# Mutating a minibinder against a single-stranded DNA-binding protein

The target is the single-stranded DNA-binding protein of Candidatus Izimaplasma.

Target sequence: MLNQVILVGRVKSINKDNEQTVITLSIALNYKEVGENEYGTDEVAVTLSNHLSATALEYLNEDATLGIKARFQMKAVKVDVIEIKTVAVIAEKLTFINSKKD

Starting binder sequence: SNRALRVLLRMVLRMIDDDEEEEDEDGVSFAPADDEDTASLYGRFRSLVMLISSDENGRESIFMRVVDEDGNASYYSFDSIRELRDFANSLQ

Predicted starting complex, target first:
Amino acid sequence: MLNQVILVGRVKSINKDNEQTVITLSIALNYKEVGENEYGTDEVAVTLSNHLSATALEYLNEDATLGIKARFQMKAVKVDVIEIKTVAVIAEKLTFINSKKD
Amino acid sequence: SNRALRVLLRMVLRMIDDDEEEEDEDGVSFAPADDEDTASLYGRFRSLVMLISSDENGRESIFMRVVDEDGNASYYSFDSIRELRDFANSLQ
């Protein structure tokens, strides 16, 4: 079964804690805000597996452009005493795209 | 442009193929860019989202949205990875 998500977008932020690395990827939206000439952007949180994180962090920085091969996974998130089930995007592969700036 | 889209889709196809596991032990790779002109073609796109699924009979479906540097969205669908590959190879 091939249930995969491919994302190409720009890294907006990187959040690492004791258990995992989560990047926030900026992607373009297919609608424009009122009065704008460009489509807006949205954010997708992408969780890196432990093996992927160990290597990827050497190259990750904000404003990097990535290709990501990912899968969906149900995750439980605790907010105080309440557990909320959400869908997480789990990266399996990362491809770094050269976006050198002068 | 068709050339820029072809370059992008060839990178995407490399990510989809499982035989990259032999070359990419850690799941990290770099987009191919032999010269400055090729590298600049990736910059013609702001984002790509692709969903690849199969039904209970193994029938694939692929939906893809590409947003170019001007913010224009284009939508594509394919019935298989082979069809996606043929489309990418047909771009000049």

All structures and effects described here are predicted; none comes from measurement.

## Round 1: Glu20→Leu/Glu21→Lys

The double mutation Glu20→Leu/Glu21→Lys scores about level with the starting design, which remains the parent sequence, the best design so far. Both positions lie in a binder loop. Position 20 has no lasting contact with the target before or after, and Lys21 gives up the faint contact of Glu21 with target Lys93. Neither acidic side chain appears to contribute much.

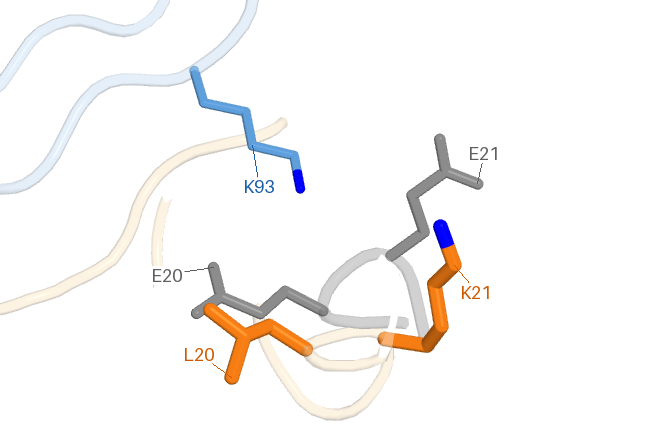
Glu20→Leu/Glu21→Lys and target Lys93, with old side chains in gray, new ones in orange and the target in blue. Dashes in these pictures mark polar contacts in a single prediction; some don't hold up in repeat predictions, and the text doesn't count them.

## Round 2: Phe30→Val/Val67→Leu

With Phe30→Val/Val67→Leu, predicted binding is essentially unchanged, and the parent sequence stays. In the binder's first strand, Phe30 rests against target Tyr59 and Phe96, whereas the smaller valine only grazes Thr95 and Phe96. In the third strand, Leu67 keeps the contact with target Ala28 and also reaches Leu29. A loss and a gain may cancel, or both may be minor.

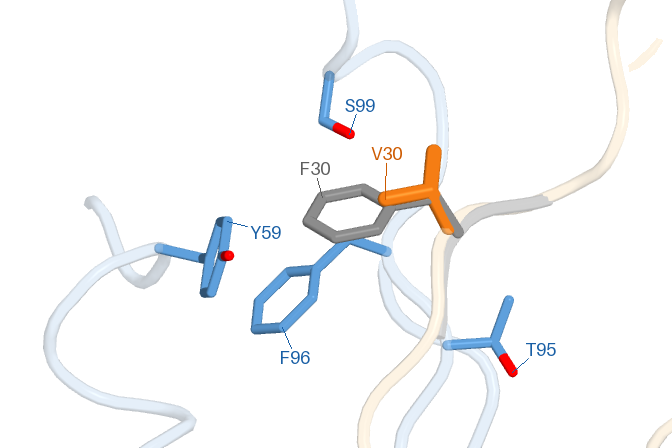
Phe30→Val with target Tyr59, Thr95, Phe96 and Ser99.

## Round 3: Met50→Leu

Met50→Leu leaves the modelled interaction about as strong as before and is not kept. Either residue, in the binder's second strand, forms a backbone hydrogen bond with target Ile6 and lies against it. Leucine is hydrophobic and close to methionine in size, which probably lets it do the same job.

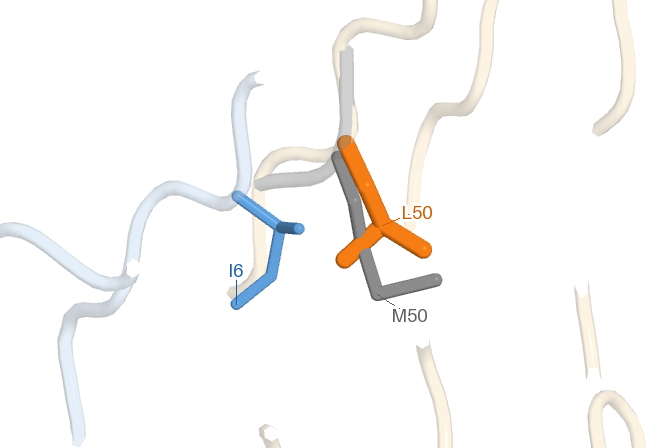
Met50→Leu beside target Ile6.

## Round 4: Tyr75→Gln

The Tyr75→Gln variant scores on a par with the parent sequence and is set aside. Tyr75, in the binder's fourth strand, hydrogen-bonds to target Asn30, while glutamine finds no stable partner. The bond from binder Arg65 to the backbone of target Ala28 also disappears, so both bonds seem dispensable.

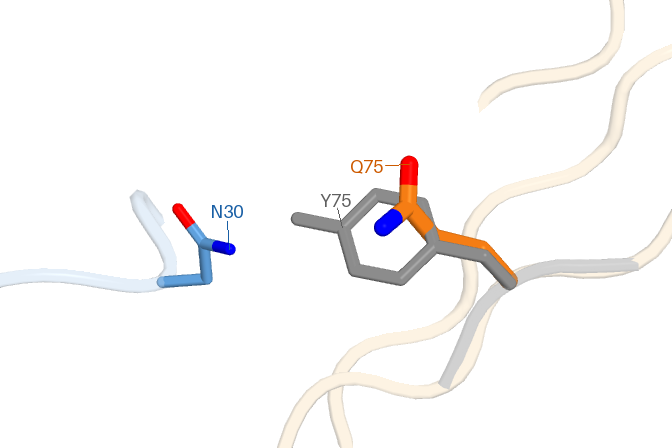
Tyr75→Gln with target Asn30.

## Round 5: Asp26→Leu

Predicted binding holds steady with Asp26→Leu, so the parent sequence is retained. This binder loop aspartate sits against target Thr55 and hydrogen-bonds to it. A leucine side chain cannot form that bond and merely brushes target His51, Leu52 and Thr55. The polar contact is apparently not essential.

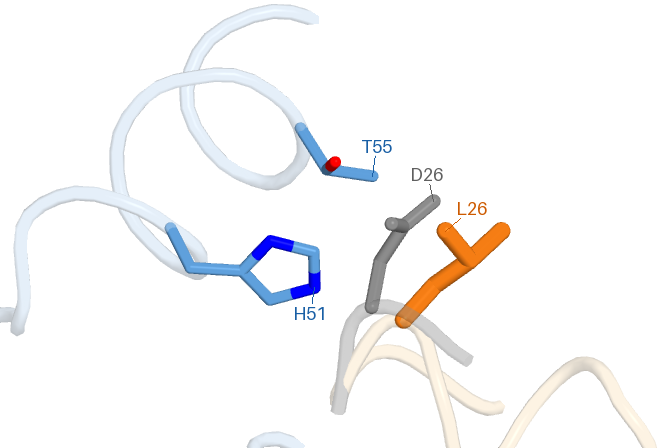
Asp26→Leu near target His51 and Thr55.

## Round 6: Glu21→Leu/Ser54→Phe

Glu21→Leu/Ser54→Phe makes neither a better nor a poorer predicted binder, and is not carried forward. In the binder loop, position 21 trades a marginal contact with target Lys93 for one with Thr95. In the second strand, Ser54 only skims the target's N terminus, whereas Phe54 lies against target Asn3 and forms a backbone hydrogen bond with Met1. Losses elsewhere, including the contact of binder Leu48 with target Ile6, may offset these additions.

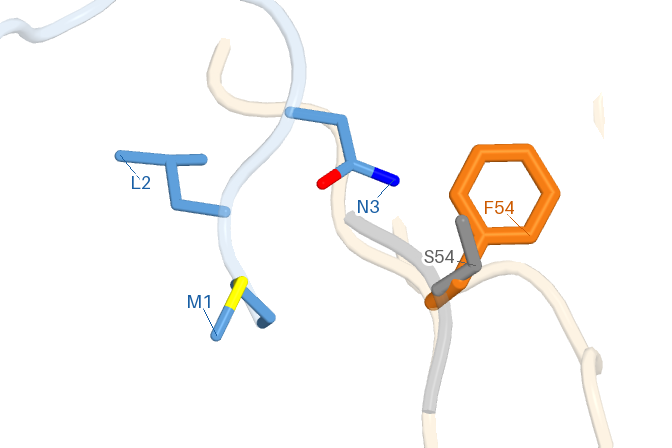
Ser54→Phe with target Met1, Leu2 and Asn3.

## Round 7: Leu48→Glu

With Leu48→Glu, the modelled interface deteriorates sharply, and the mutation is rejected. Leu48, in the binder's second strand, nestles against target Ile6 and Val8. Glutamate preserves the backbone hydrogen bond and the contact with Val8 but loses Ile6. The likely cost is a charge on a hydrophobic surface, where the carboxylate must shed water without a compensating partner. A new salt bridge between binder Asp24 and target Lys93 does not rescue the design.

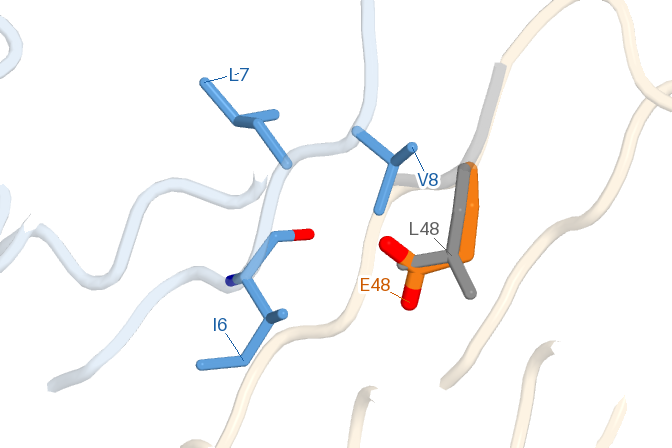
Leu48→Glu with target Ile6, Leu7 and Val8.

## Round 8: Arg46→Met/Met50→Arg

Arg46→Met/Met50→Arg scores far below the parent sequence and is discarded. Before the change, these second-strand binder residues contact target Ala28 and Ile6, respectively. Afterwards the binder cannot be placed reliably on the target, so no new contacts can be described. A charged arginine beside the hydrophobic Ile6 is a plausible cause, echoing round 7, but the loss of Arg46 may also matter.

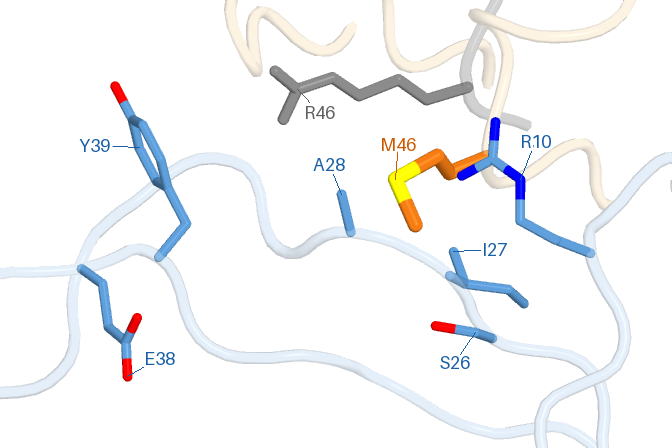
Arg46→Met with target Arg10, Ser26, Ile27, Ala28, Glu38 and Tyr39.

## Round 9: Asp26→Ile/Met50→Leu

Combining the mutations Asp26→Ile/Met50→Leu makes no appreciable difference to predicted binding, and the parent sequence stands. Binder Ile26 still leans on target Thr55, though without the aspartate's hydrogen bond. Leu50 again reproduces the contacts of methionine with target Ile6. The result agrees with the tolerance seen in rounds 3 and 5.

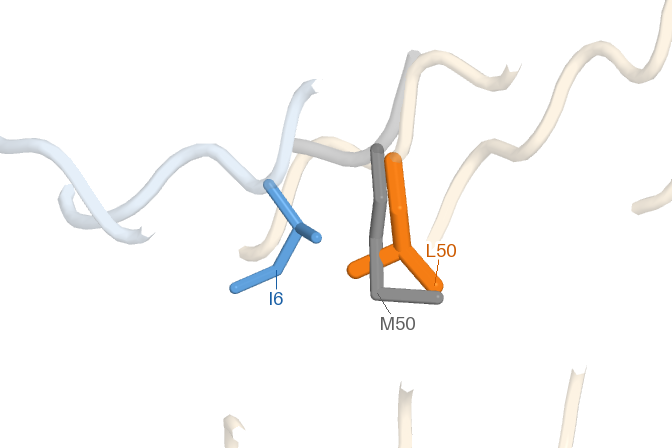
Met50→Leu next to target Ile6.

## Round 10: Ser54→Gln

Ser54→Gln scores much like the parent sequence and is not adopted. At this second-strand binder position, serine and glutamine both make only glancing contact with target Met1, Leu2 and Asn3. The longer polar side chain seems to find nothing more to hold.

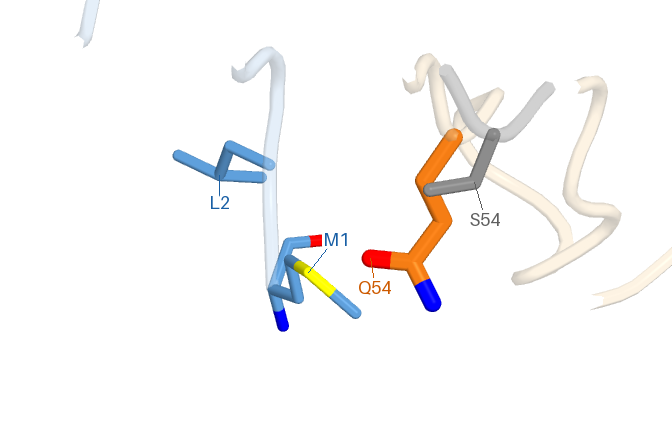
Ser54→Gln near target Met1 and Leu2.

## Round 11: Ala39→Pro/Ser40→Glu

With Ala39→Pro/Ser40→Glu, the modelled interface improves, and this variant becomes the parent sequence. Both positions belong to the binder's second helix. Ala39 hardly reaches target Asn98, whereas proline settles against it; position 40 makes no persistent target contact in either form. Elsewhere, binder Met15 gains contacts with target Ile68 and Lys69, while binder Ser47 and Arg65 lose their hydrogen bonds to target Ala28.

Proline restricts the backbone and is often well suited to the start of a helix, so it may steady this segment as well as add contact. The pair does not, however, separate its effect from that of Glu40.

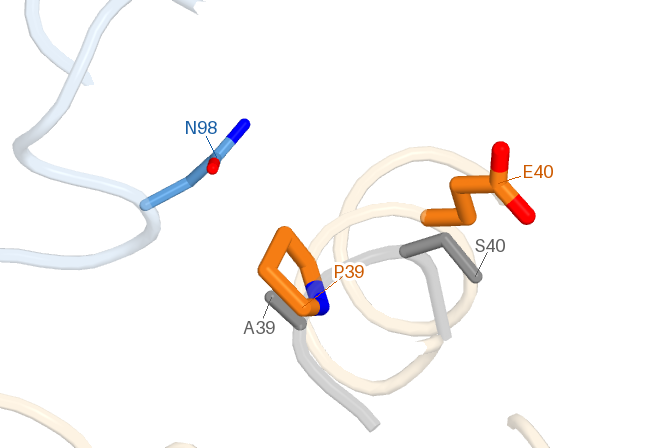
Ala39→Pro/Ser40→Glu with target Asn98.

## Round 12: Pro39→Ala/Arg44→Gln

The Pro39→Ala/Arg44→Gln variant is a poorer predicted binder, so the parent sequence keeps Pro39 and Arg44. Alanine still contacts target Asn98 and adds Lys100, while position 44, in the same binder helix, has no steady partner on the target either way. These contacts do not explain the decline. It fits a conformational role for proline, since Glu40 is still present, but Arg44→Gln could also be responsible.

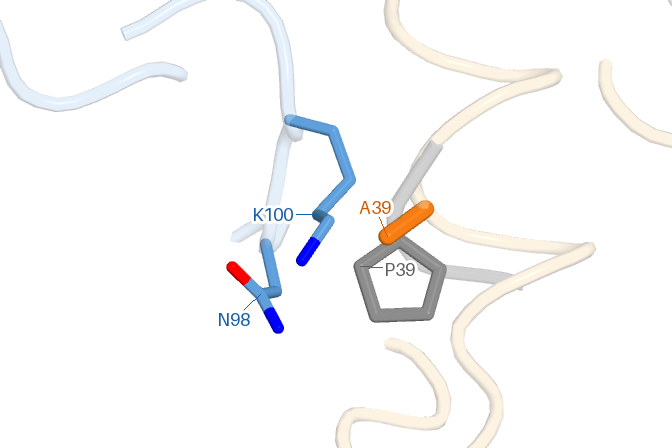
Pro39→Ala with target Asn98 and Lys100.

## Round 13: Phe30→Leu

After Phe30→Leu, the modelled interaction is about the same, and phenylalanine is retained. Leucine in the binder's first strand gives up the aromatic packing against target Tyr59 and Phe96, leaving only light contact with Thr95 and Phe96. This single mutation suggests that the ring contributes less than its contacts would imply.

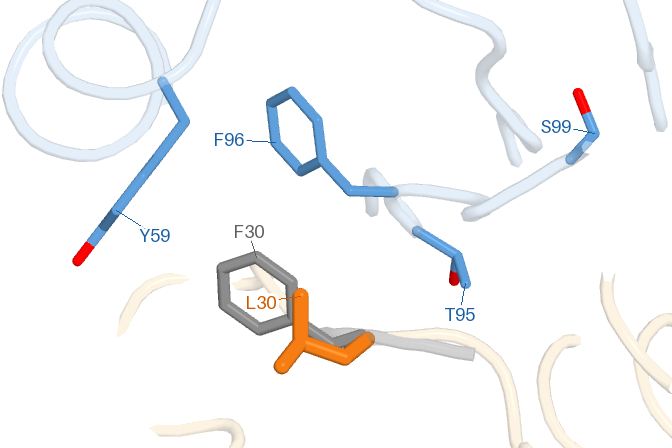
Phe30→Leu with target Tyr59, Thr95, Phe96 and Ser99.

## Round 14: Glu25→Pro/Asp26→Pro

Glu25→Pro/Asp26→Pro scores roughly even with the parent sequence and is not kept. In the current parent, binder Glu25 grazes target Thr55, and Asp26 touches and hydrogen-bonds to target His51. Pro25 has no lasting contact, and Pro26 rests on Thr55 instead. The loop appears to accept two rigid residues without benefiting from them.

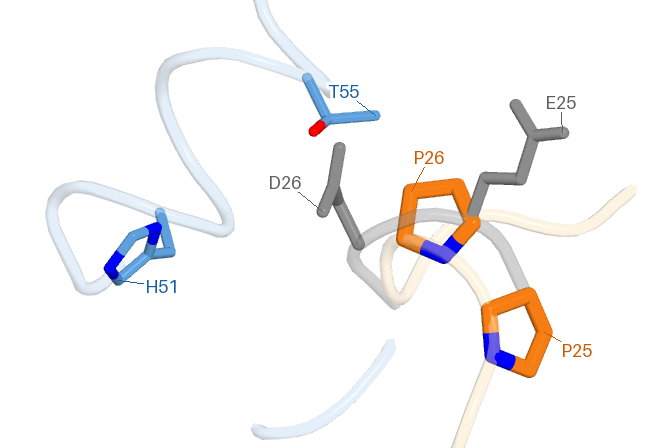
Glu25→Pro/Asp26→Pro near target His51 and Thr55.

## Round 15: Gly71→Tyr

Gly71→Tyr makes predicted binding stronger and joins Pro39 and Glu40 in the parent sequence. Glycine, in the binder's fourth strand, has only a slight contact with target Leu29. Tyrosine reaches Tyr39 in a target loop, and contact between these two large aromatic residues probably buries surface that glycine cannot cover. Other adjustments may contribute: binder Arg46 regains contact with target Ala28, and the hydrogen bond from binder Ser47 moves from the backbone of target Ile27 to that of Ala28.

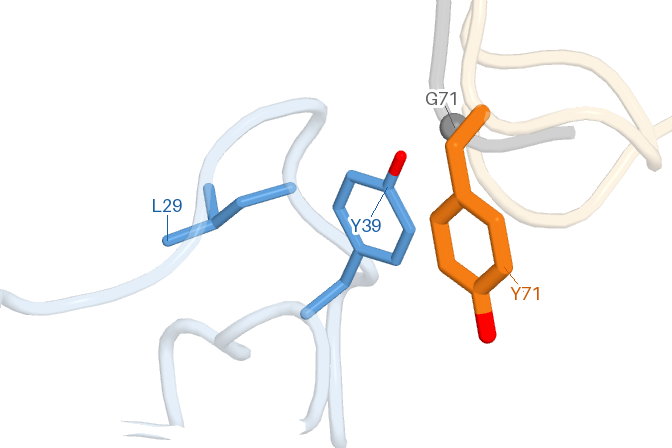
Gly71→Tyr with target Leu29 and Tyr39.

## Round 16: Asp24→Ala

Asp24→Ala has no clear effect on the modelled interface, and the parent sequence is unchanged. Neither residue at this binder loop position engages the target consistently, and no contacts shift elsewhere. The negative charge here seems unnecessary for predicted binding.

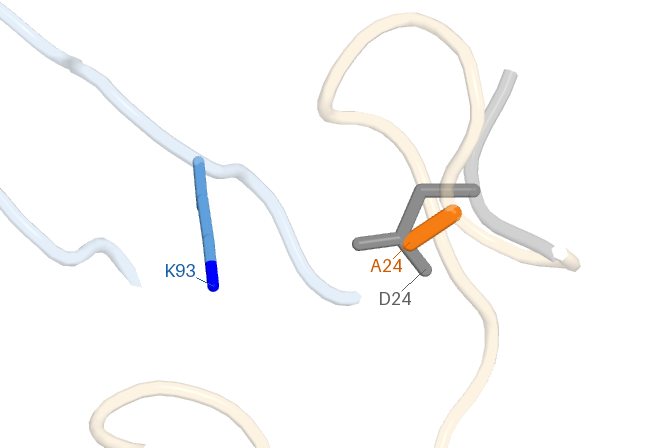
Asp24→Ala with target Lys93.

## Round 17: Phe30→Arg/Ser54→Thr

Phe30→Arg/Ser54→Thr yields a comparable predicted binder and is not adopted. Binder Arg30 loses the ring's packing against target Tyr59 and Phe96 and only skirts Thr95 and Phe96. Thr54, like serine, scarcely meets the target's N terminus. A charge is probably tolerated at position 30 because the side chain can stay largely clear of the interface, unlike Glu48 in round 7.

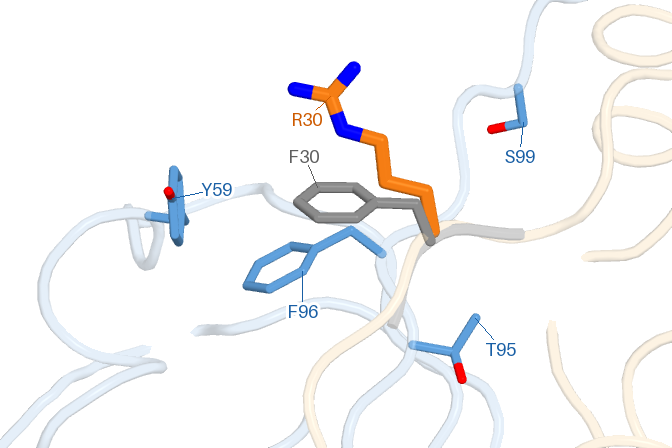
Phe30→Arg with target Tyr59, Thr95, Phe96 and Ser99.

## The final design: Ala39→Pro/Ser40→Glu/Gly71→Tyr

The best design is the parent sequence established in round 15. It carries Ala39→Pro/Ser40→Glu/Gly71→Tyr and scores far above the starting design, with a confidently predicted interface.

Final binder sequence: SNRALRVLLRMVLRMIDDDEEEEDEDGVSFAPADDEDTPELYGRFRSLVMLISSDENGRESIFMRVVDEDYNASYYSFDSIRELRDFANSLQ

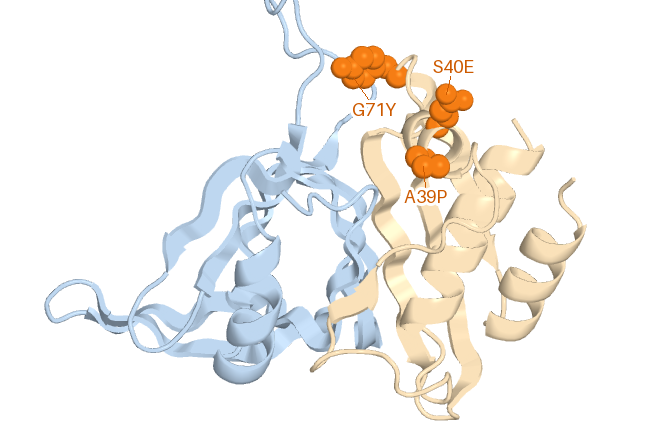
The final complex, with the target in pale blue, the binder in pale orange and side chains that differ from the start as orange spheres.

## What this target wants from a binder

The predictions favor a binder that pairs its backbone with two target strands. Binder Leu48, Met50 and Ile52 hydrogen-bond along target Asn3 to Val8, while binder Gly27, Ser29 and Ala31 pair with target Leu94 and Phe96. Around these pairings, binder Met11, Val12, Met15, Ile16, Val28 and Tyr42 cover a largely hydrophobic surface that includes target Ile6, Thr95, Phe96 and Ile97. Of these binder positions, only 48 and 50 are tested by mutation; the roles of the rest are inferred from contacts.

The side chains facing target Ile6 and Val8 are best kept hydrophobic, with leucine at binder position 48 and methionine or leucine at 50. The predictions also favor tyrosine at 71, within reach of target Tyr39, and proline at 39, beside target Asn98, together with glutamate at 40. Binder positions 20, 21, 24 to 26, 30, 54, 67 and 75 accept the mutations tried without clear gain. The changes to avoid are a charge such as glutamate at 48 and the combination Arg46→Met/Met50→Arg, both of which greatly weaken predicted binding.